# Reshaping a nanobody against a Deinococcus DUF86 protein

The target is a DUF86 domain-containing protein from Deinococcus. Its site is a helical surface that mixes hydrophobic side chains with arginines and acidic residues.

Target sequence: MNQDEYGAVISSLHARTQAAISALGFTDVRDIDFDAPMPTRRMLRLHVAVVAQKCLDALMLAPTAVTPDSEEILNDLRFMVDGLEREVRLSGRG

Starting nanobody (VHH): QVQLQESGGGLVQAGGSLRLSCAGSGRTFRIYFAAWFRQAPGKEREFVSSILMVGGSAVYRDSVKGRFTIARDNAANAVYLQMNSLKPEDTAVYYCAAGQRGSDEEYWGQGTQVTVSS

Here is the predicted structure of the unmutated complex.
Amino acid sequence: MNQDEYGAVISSLHARTQAAISALGFTDVRDIDFDAPMPTRRMLRLHVAVVAQKCLDALMLAPTAVTPDSEEILNDLRFMVDGLEREVRLSGRG
Amino acid sequence: QVQLQESGGGLVQAGGSLRLSCAGSGRTFRIYFAAWFRQAPGKEREFVSSILMVGGSAVYRDSVKGRFTIARDNAANAVYLQMNSLKPEDTAVYYCAAGQRGSDEEYWGQGTQVTVSS
């Protein structure tokens, strides 16, 4: 993929991650209380969200040239975000 | 059924070290994200550390930061948790969880016991 396509996918994944975190009831990943009781599946997905957010924030602030590692990271982030959105659908806000 | 295999647990004196291993089995099960959780008797399962297999970006629970190091080995399809300066409060069953590449599903290992004696 070219640089513009790469940047657009990063921005889309960033927005989707933020939307999913908000749908789960948090303003920011830093607001998540991992010591609070929760289903193990939800806890795993929220940690995935923390890692995804960290990576996407870095990519948004300091875009790099597209490399083979860039595409692999992007594919992994896509699956992380897909899983997070699945958690949103399964959880329903209580 | 089991696609993640944990090993490396055991009994160790306070101040000691252990290295836990978690390996994905099968030629089509490739880990892209892994995490370590732990559960002490009578307590809820809690996060310990996580890592992305590509790039190695890692996250730690505050109470283990500086003592535990998570690492990955993409060729071995495995992750490791190096636990140093162990304390009795680190006693727990440690679980590996991982996401399969190409999927939004995740899998859990069986757990490995870590016991830290004073």
């Amino acid at each position: 993929m070219n640089q513009d396509e790469y940047g657009a996918v990063i921005s889309s994944l960033h927005a989707r991650t933020q939307a999913a975190i908000s749908a789960l009831g948090f303003t920011d990943v830093r607001d998540i209380d991992f010591d609070a009781p929760m289903p193990t599946r939800r806890m795993l997905r929220l940690h995935v969200a923390v890692v995804a957010q960290k990576c996407l924030d870095a990519l948004m602030l300091a875009p790099t040239a597209v490399t083979p590692d860039s595409e692999e990271i992007l594919n992994d982030l896509r699956f992380m975000v897909d899983g997070l959105e699945r958690e949103v659908r399964l959880s329903g806000r209580g | 059924q089991v696609q993640l295999q944990e090993s490396g647990g055991g009994l160790v004196q306070a101040g000691g070290s252990l290295r836990l291993s978690c390996a994905g089995s099968g030629r089509t099960f490739r880990i892209y994200f892994a995490a370590w959780f732990r559960q002490a008797p009578g307590k809820e399962r809690e996060f310990v550390s996580s890592i992305l297999m590509v790039g190695g970006s890692a996250v730690y629970r505050d109470s283990v930061k500086g003592r535990f190091t998570i690492a990955r080995d993409n060729a071995a399809n495995a992750v490791y948790l190096q636990m140093n300066s162990l304390k009795p409060e680190d006693t727990a069953v440690y679980y590996c969880a991982a996401g399969q590449r190409g999927s939004d599903e995740e899998y859990w290992g069986q757990g490995t016991q870590v016991t830290v004696s004073s």

Every structure and outcome here reflects how a computer model sees the interface, and none comes from an experiment. Residues are numbered sequentially along each chain, not by antibody convention. Each step makes one or more replacements in the parent sequence, meaning the best binder so far, and is judged against it.

## p.Ser57His

What does p.Ser57His do in the binder's CDR2?

Predicted binding is essentially unchanged. Serine grazes target Lys54, while the larger histidine rests against target Cys55. That contact brings no clear advantage here, and the replacement is not kept.

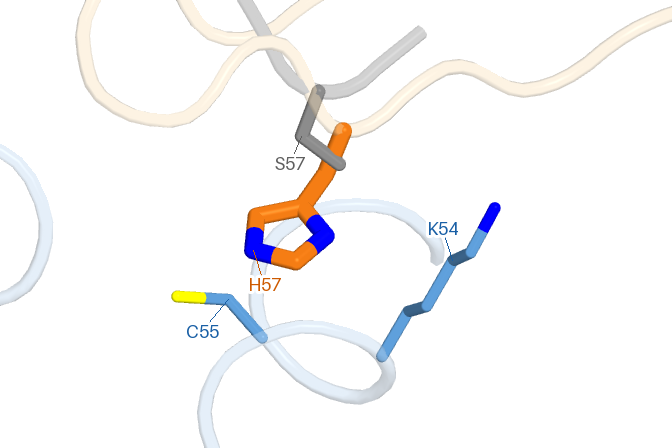
The p.Ser57His replacement beside target Lys54 and Cys55, with the old side chain gray, the new one orange and target residues blue. Each close-up shows one of several predicted models, with close polar atoms joined by dashes; some don't hold up in repeat predictions, and the text doesn't count them.

## p.Tyr32Ala

How does the binder fare when p.Tyr32Ala removes a ring from CDR1?

The predicted gain is large, and this becomes the parent sequence. Tyrosine lies against target Asp76 and Met80, which alanine hardly reaches. Elsewhere, binder Glu106 meets target Arg41 and takes over from binder Asp104 in pairing with target Arg86. The ring may have kept the surrounding interface from settling well.

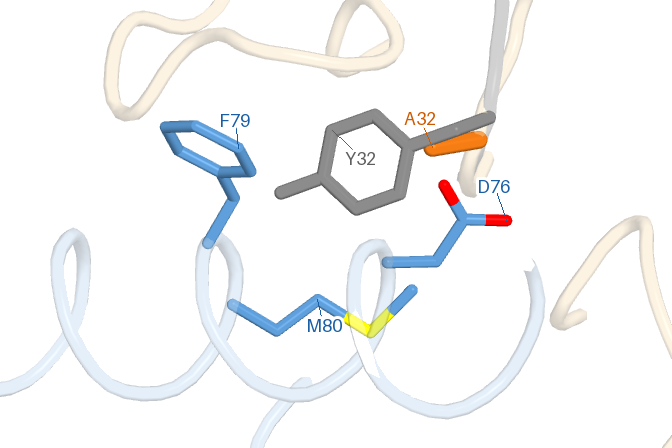
The p.Tyr32Ala replacement near target Asp76, Phe79 and Met80.

## p.Phe33Leu/p.Leu52Trp

What if p.Phe33Leu/p.Leu52Trp moves bulk from CDR1 to CDR2?

The pair scores far below the parent sequence and is dropped. Binder Phe33 fits against target Leu44, Arg45, Val48 and Met80, a patch that leucine only skims. Tryptophan keeps the old contacts with target Val51 and Met80, adds Cys55, Ile73 and Leu77, and hydrogen-bonds to Asp76. Lost packing at one position or crowding at the other could be responsible.

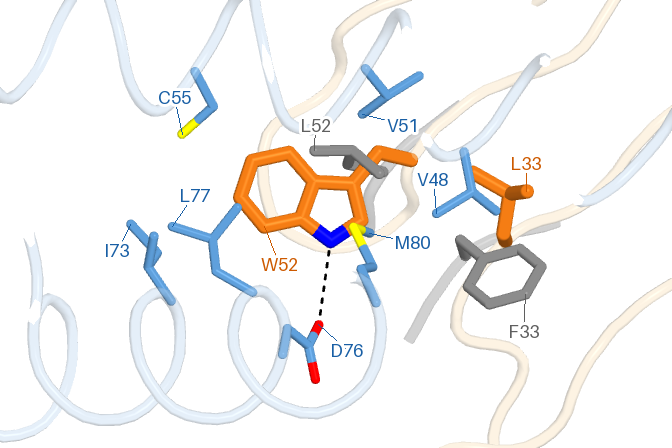
The p.Phe33Leu/p.Leu52Trp pair among target Val48, Val51, Cys55, Asp76 and Met80.

## p.Glu106His

What follows when p.Glu106His takes a negative charge out of CDR3?

It is predicted to weaken binding, so glutamate stays. Binder Glu106 lies along target Arg41 and Leu44 and forms salt bridges with Arg45 and Arg86. Histidine still meets target Leu44 and hydrogen-bonds to Arg45, but a mostly neutral ring probably suits these arginines less well than a carboxylate.

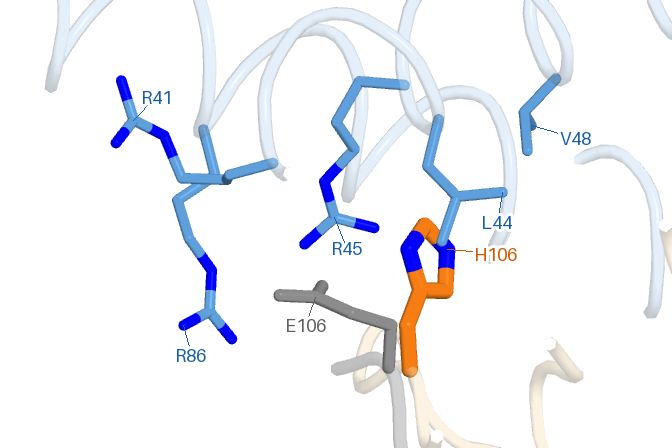
The p.Glu106His replacement with target Arg41, Leu44, Arg45 and Arg86.

## p.Glu106Met

How does a hydrophobic option at that position, p.Glu106Met, compare?

The calculation strongly disfavors it, and it is discarded. Methionine contacts target Leu44 and Val48, but glutamate's salt bridges disappear and the binder shifts on the target. Hydrophobic contact alone seems a poor substitute for charge pairing here.

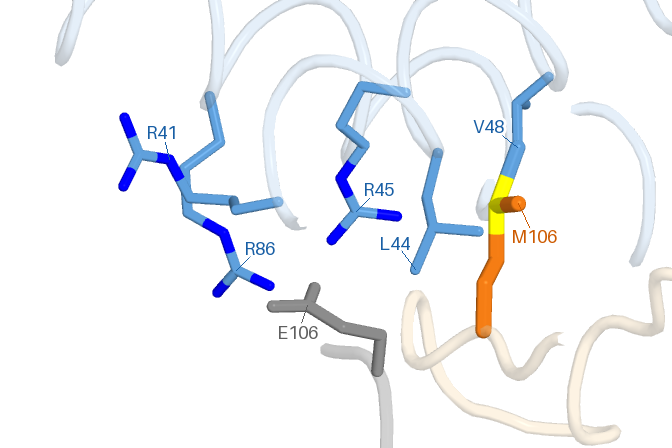
The p.Glu106Met replacement with target Leu44, Arg45, Val48 and Arg86.

## p.Val59Leu/p.Arg101Tyr

What comes of changing CDR2 and CDR3 together with p.Val59Leu/p.Arg101Tyr?

A large predicted loss follows, and neither is kept. Leucine extends valine's contact with target Val51 to His47 and Val50. Tyrosine hydrogen-bonds to target Asp76 and leans on Phe79, but gives up arginine's salt bridges to Glu72 and Asp76. The lost charge is a plausible cause, though the pair does not isolate it.

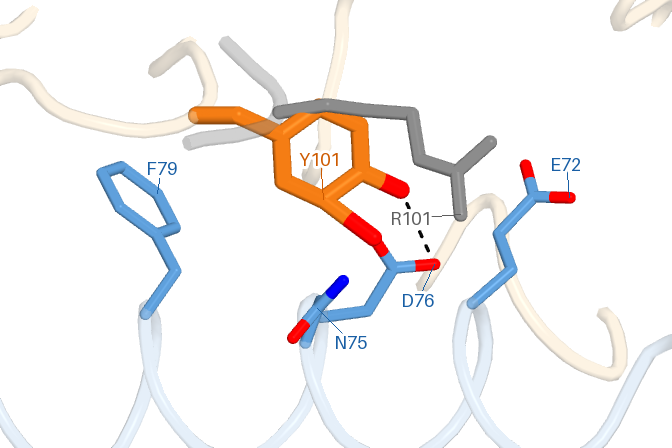
The p.Arg101Tyr replacement near target Glu72, Asp76 and Phe79.

## p.Ser57His/p.Ser103Thr

Where does p.Ser57His/p.Ser103Thr, in CDR2 and CDR3, leave the binder?

It scores above the parent sequence, and both replacements carry forward. Binder residue 57 trades a faint touch on target Val51 for contact with Cys55, while residue 103 only brushes target Phe79 before and after. Binder Leu52 also reaches target Cys55, and binder Asp104 gains a salt bridge and a backbone hydrogen bond with target Arg86. Histidine alone makes little difference in the starting design, but that background differs, so neither replacement can take sole credit.

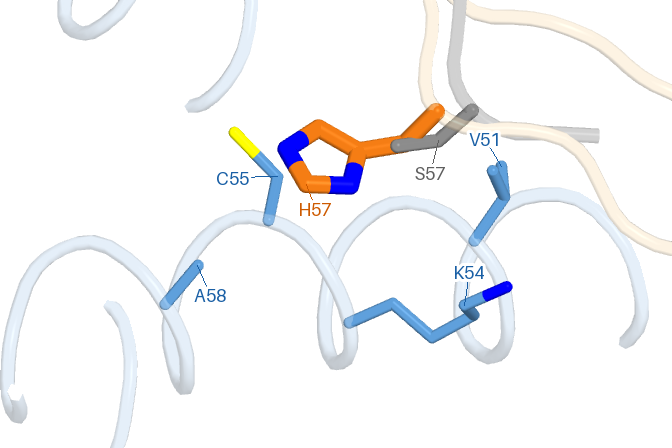
The p.Ser57His replacement with target Val51, Lys54, Cys55 and Ala58.

## p.Arg30Asn

What is the effect of p.Arg30Asn, which removes a positive charge from CDR1?

The result is a predicted loss, and arginine is retained. Neither side chain holds a steady contact with the target, so the contacts do not explain this outcome.

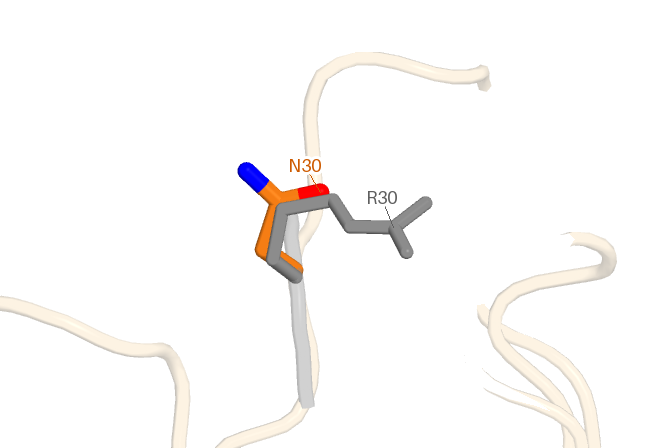
The p.Arg30Asn replacement, with no target residue near enough to draw.

## p.Glu105Asp

Does shortening a CDR3 acid with p.Glu105Asp change anything?

It scores about level with the parent sequence and is not adopted. Glutamate scarcely reaches target Arg45 and Arg86, whereas aspartate makes a backbone hydrogen bond to the former and a salt bridge to the latter. Neighboring binder acids already engage these arginines, so another partner may add little.

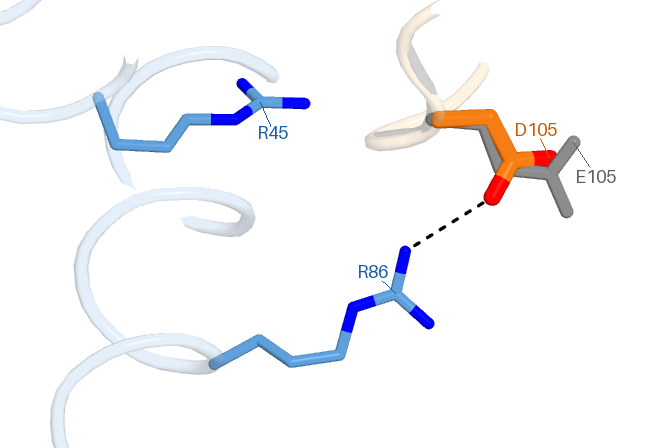
The p.Glu105Asp replacement beside target Arg45 and Arg86.

## p.Val54Pro/p.Glu106Asp

How does p.Val54Pro/p.Glu106Asp, a proline in CDR2 with a shorter acid in CDR3, turn out?

It is predicted to weaken binding greatly and is set aside. Proline keeps valine's contact with target Ile73 and adds Asp76, while binder Ala58 loses its backbone hydrogen bond to target Lys54. Aspartate still pairs with target Arg45 but loses Arg41 and Arg86. Shorter reach, a constrained loop or both may be to blame.

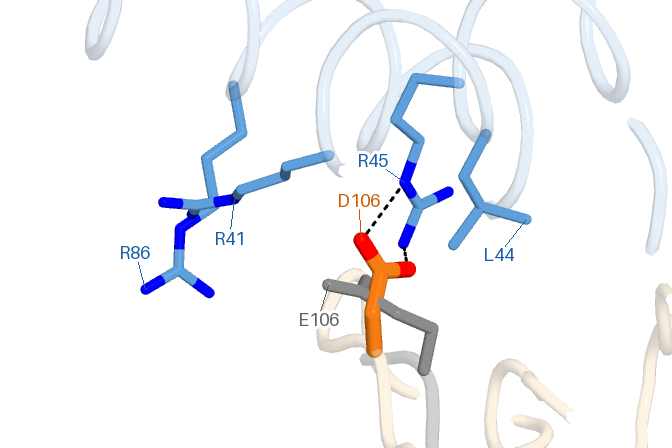
The p.Glu106Asp replacement with target Arg41, Leu44, Arg45 and Arg86.

## p.Arg101Asn

What happens when p.Arg101Asn puts a neutral amide in CDR3?

The variant falls far below the parent sequence in the calculation, so arginine stays. Asparagine hydrogen-bonds to target Asp76 but cannot reproduce arginine's salt bridges with Glu72 and Asp76. This single replacement suggests that the acidic patch prefers a long, positive partner.

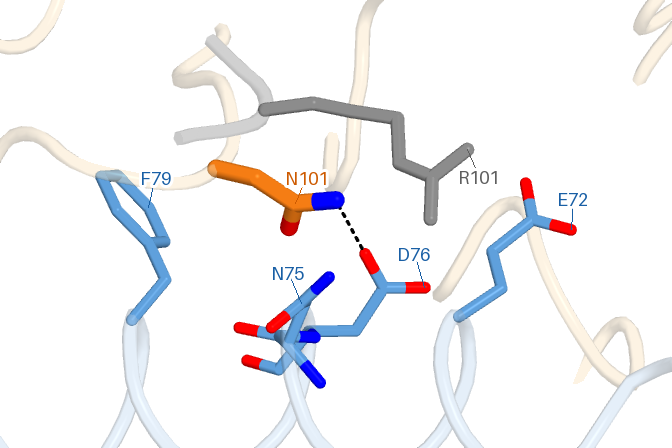
The p.Arg101Asn replacement near target Glu72, Asn75, Asp76 and Phe79.

## p.Arg101Pro

And what of p.Arg101Pro at the same position?

It brings a large predicted loss and is rejected. The salt bridges to target Glu72 and Asp76 give way to glancing contact with Asp76 and Phe79. Binder Arg30 now pairs with target Glu72, apparently without making up the difference. Proline may also restrict the loop's shape.

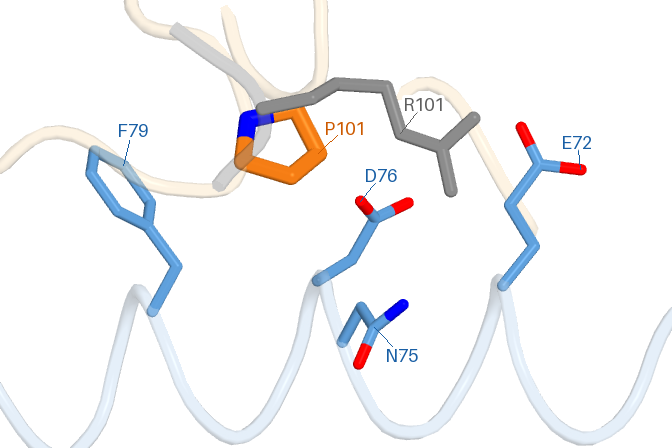
The p.Arg101Pro replacement near target Glu72, Asp76 and Phe79.

## p.Phe33Tyr

What does adding a hydroxyl through p.Phe33Tyr do in CDR1?

It is strongly disfavored by the calculation, and phenylalanine remains. Both rings contact target Val48 and Met80, but tyrosine hydrogen-bonds to Arg45 where phenylalanine lies against it. Binder Glu106 also loses its salt bridge to target Arg86. The hydroxyl may disturb the nearby charge network or be costly to bury.

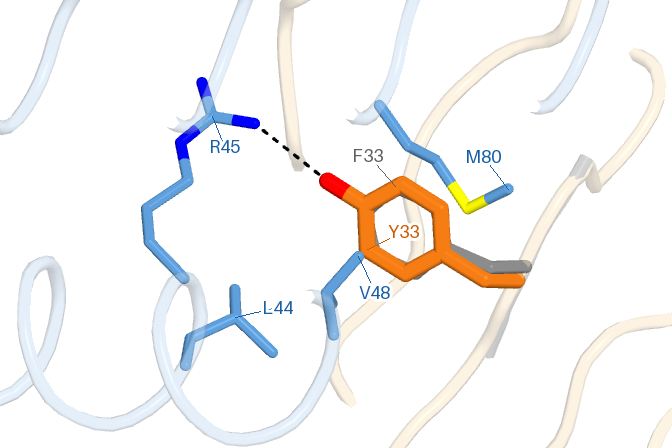
The p.Phe33Tyr replacement among target Leu44, Arg45, Val48 and Met80.

## p.Phe33Leu

How does p.Phe33Leu behave on its own?

Binding is predicted to weaken sharply, and the parent sequence stands. Leucine touches target Val48 and Val51 but lacks the ring's contacts with Arg45 and Met80, and CDR2 loses contacts with target Lys54 and Cys55. Together with the tyrosine result, this suggests a preference for a flat, wholly nonpolar ring.

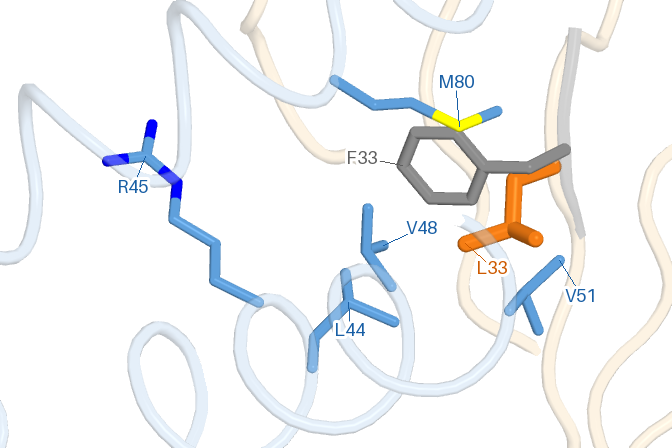
The p.Phe33Leu replacement among target Arg45, Val48, Val51 and Met80.

## p.Leu52Phe/p.Arg101His

What results from placing rings in CDR2 and CDR3 with p.Leu52Phe/p.Arg101His?

The predicted loss is large, so neither carries forward. Phenylalanine retains target Val51 and Met80 and exchanges Cys55 for Asp76 and Leu77. Histidine only grazes target Asp76 and Phe79, forfeiting arginine's salt bridges. That fits the other replacements of binder Arg101 and leaves the effect of phenylalanine unresolved.

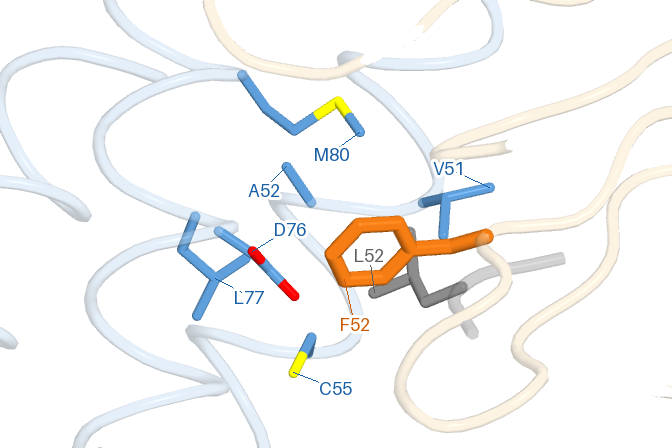
The p.Leu52Phe replacement with target Val51, Cys55, Asp76, Leu77 and Met80.

## p.Ala32Gly/p.Gly102Glu

What if p.Ala32Gly/p.Gly102Glu adds a glycine to CDR1 and removes one from CDR3?

This scores far below the parent sequence and is abandoned. Beforehand, binder Ala32 lightly touches target Asp76 and Met80, and binder Gly102 just reaches target Phe79. The variant cannot be placed reliably on the target, so there are no new contacts to interpret. Altered loop shape is one possible cause.

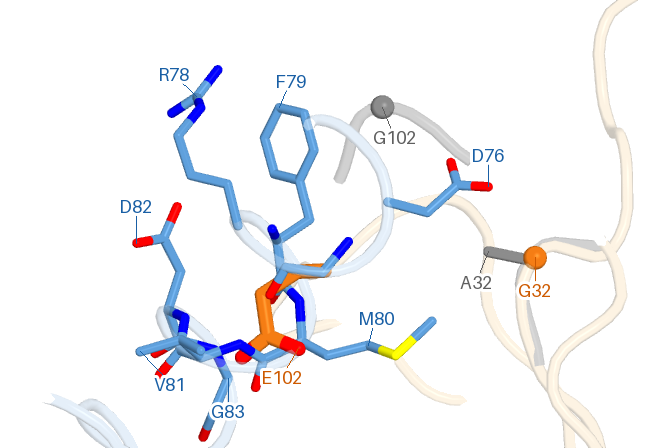
The p.Ala32Gly/p.Gly102Glu variant laid onto the earlier design's pose, near target Asp76, Phe79, Met80 and Asp82.

## p.Asp104Asn

How does the swap of acid for amide in p.Asp104Asn play out in CDR3?

The calculation disfavors it heavily, and aspartate is kept. Asparagine preserves the backbone hydrogen bond to target Arg45 and the contact with Asp82, and adds Gly83. However, the salt bridge and backbone hydrogen bond to target Arg86 vanish, as does binder Glu106's bridge to it. Since the side chains are similar in size, charge probably makes the difference.

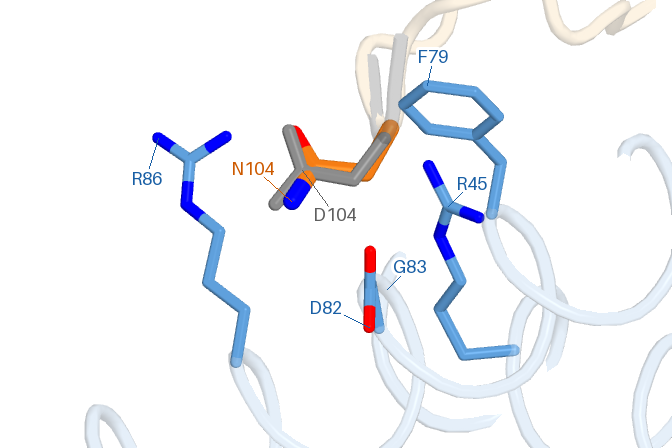
The p.Asp104Asn replacement with target Arg45, Asp82, Gly83 and Arg86.

## p.Gly102Ser

What does the small side chain introduced by p.Gly102Ser do in CDR3?

It causes a large predicted loss, so glycine stays. Glycine has only marginal contact with target Phe79, and with serine the binder's placement becomes uncertain. The loop may need glycine's backbone freedom or lack room for a side chain, either of which would also fit the glutamate variant.

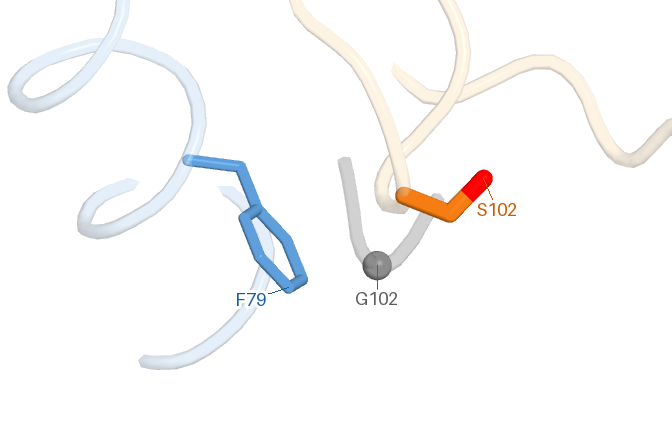
The p.Gly102Ser replacement beside target Phe79.

## p.Ser50Asn

What does a longer polar side chain, p.Ser50Asn, do in CDR2?

It is predicted to strengthen binding and is kept. Serine hardly reaches target His47 and Val51, whereas asparagine hydrogen-bonds to the backbone of His47 and nestles against Val51. Its extra length probably closes a gap while giving the amide a polar partner.

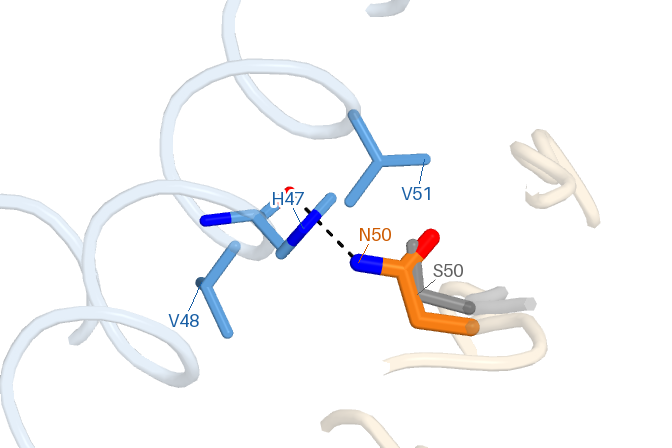
The p.Ser50Asn replacement with target His47, Val48 and Val51.

## What does this target want from a binder?

The best design overall carries p.Tyr32Ala/p.Ser50Asn/p.Ser57His/p.Ser103Thr. It scores far above the starting nanobody, and its interface is predicted with confidence.

Final sequence: QVQLQESGGGLVQAGGSLRLSCAGSGRTFRIAFAAWFRQAPGKEREFVSNILMVGGHAVYRDSVKGRFTIARDNAANAVYLQMNSLKPEDTAVYYCAAGQRGTDEEYWGQGTQVTVSS

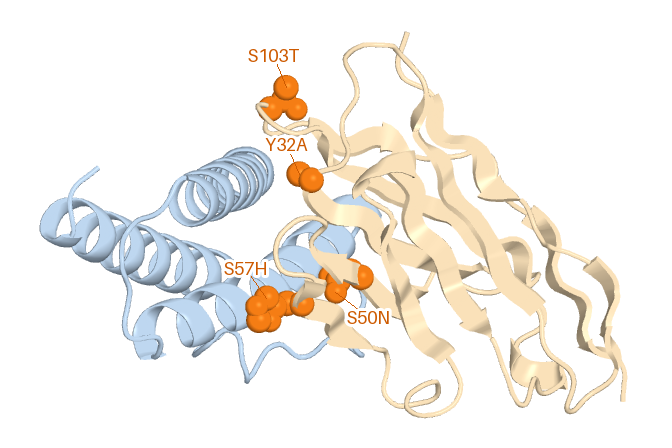
The whole final complex, with the target pale blue, the binder pale orange and side chains that differ from the start as orange spheres.

The predictions favor a CDR3 with charges matched to the site: binder Arg101 facing target Glu72 and Asp76, and binder Asp104 and Glu106 facing the cluster of target Arg41, Arg45 and Arg86. Between these positions, they favor keeping binder Gly102.

On the hydrophobic surface, the preferred partner for target Val48 and Met80 is the plain ring of binder Phe33, with a small alanine beside it at 32. In CDR2, the predictions favor Asn50 for reaching the backbone of target His47, while binder Leu52 covers target Val51, Cys55 and Met80. Binder His57 and Thr103 are favored as a pair. The binder's framework residues Phe37, Phe47 and Trp108 also meet the target helix from Thr40 to His47, though no step tests them.

The calculations argue against neutralizing the charges at binder positions 101, 104 and 106, changing the ring at 33, or restoring tyrosine at 32. They also caution against judging by contacts alone: added contacts need not bring a predicted gain, and replacing binder Arg30 or Gly102 brings a predicted loss even though neither has much direct contact with the target.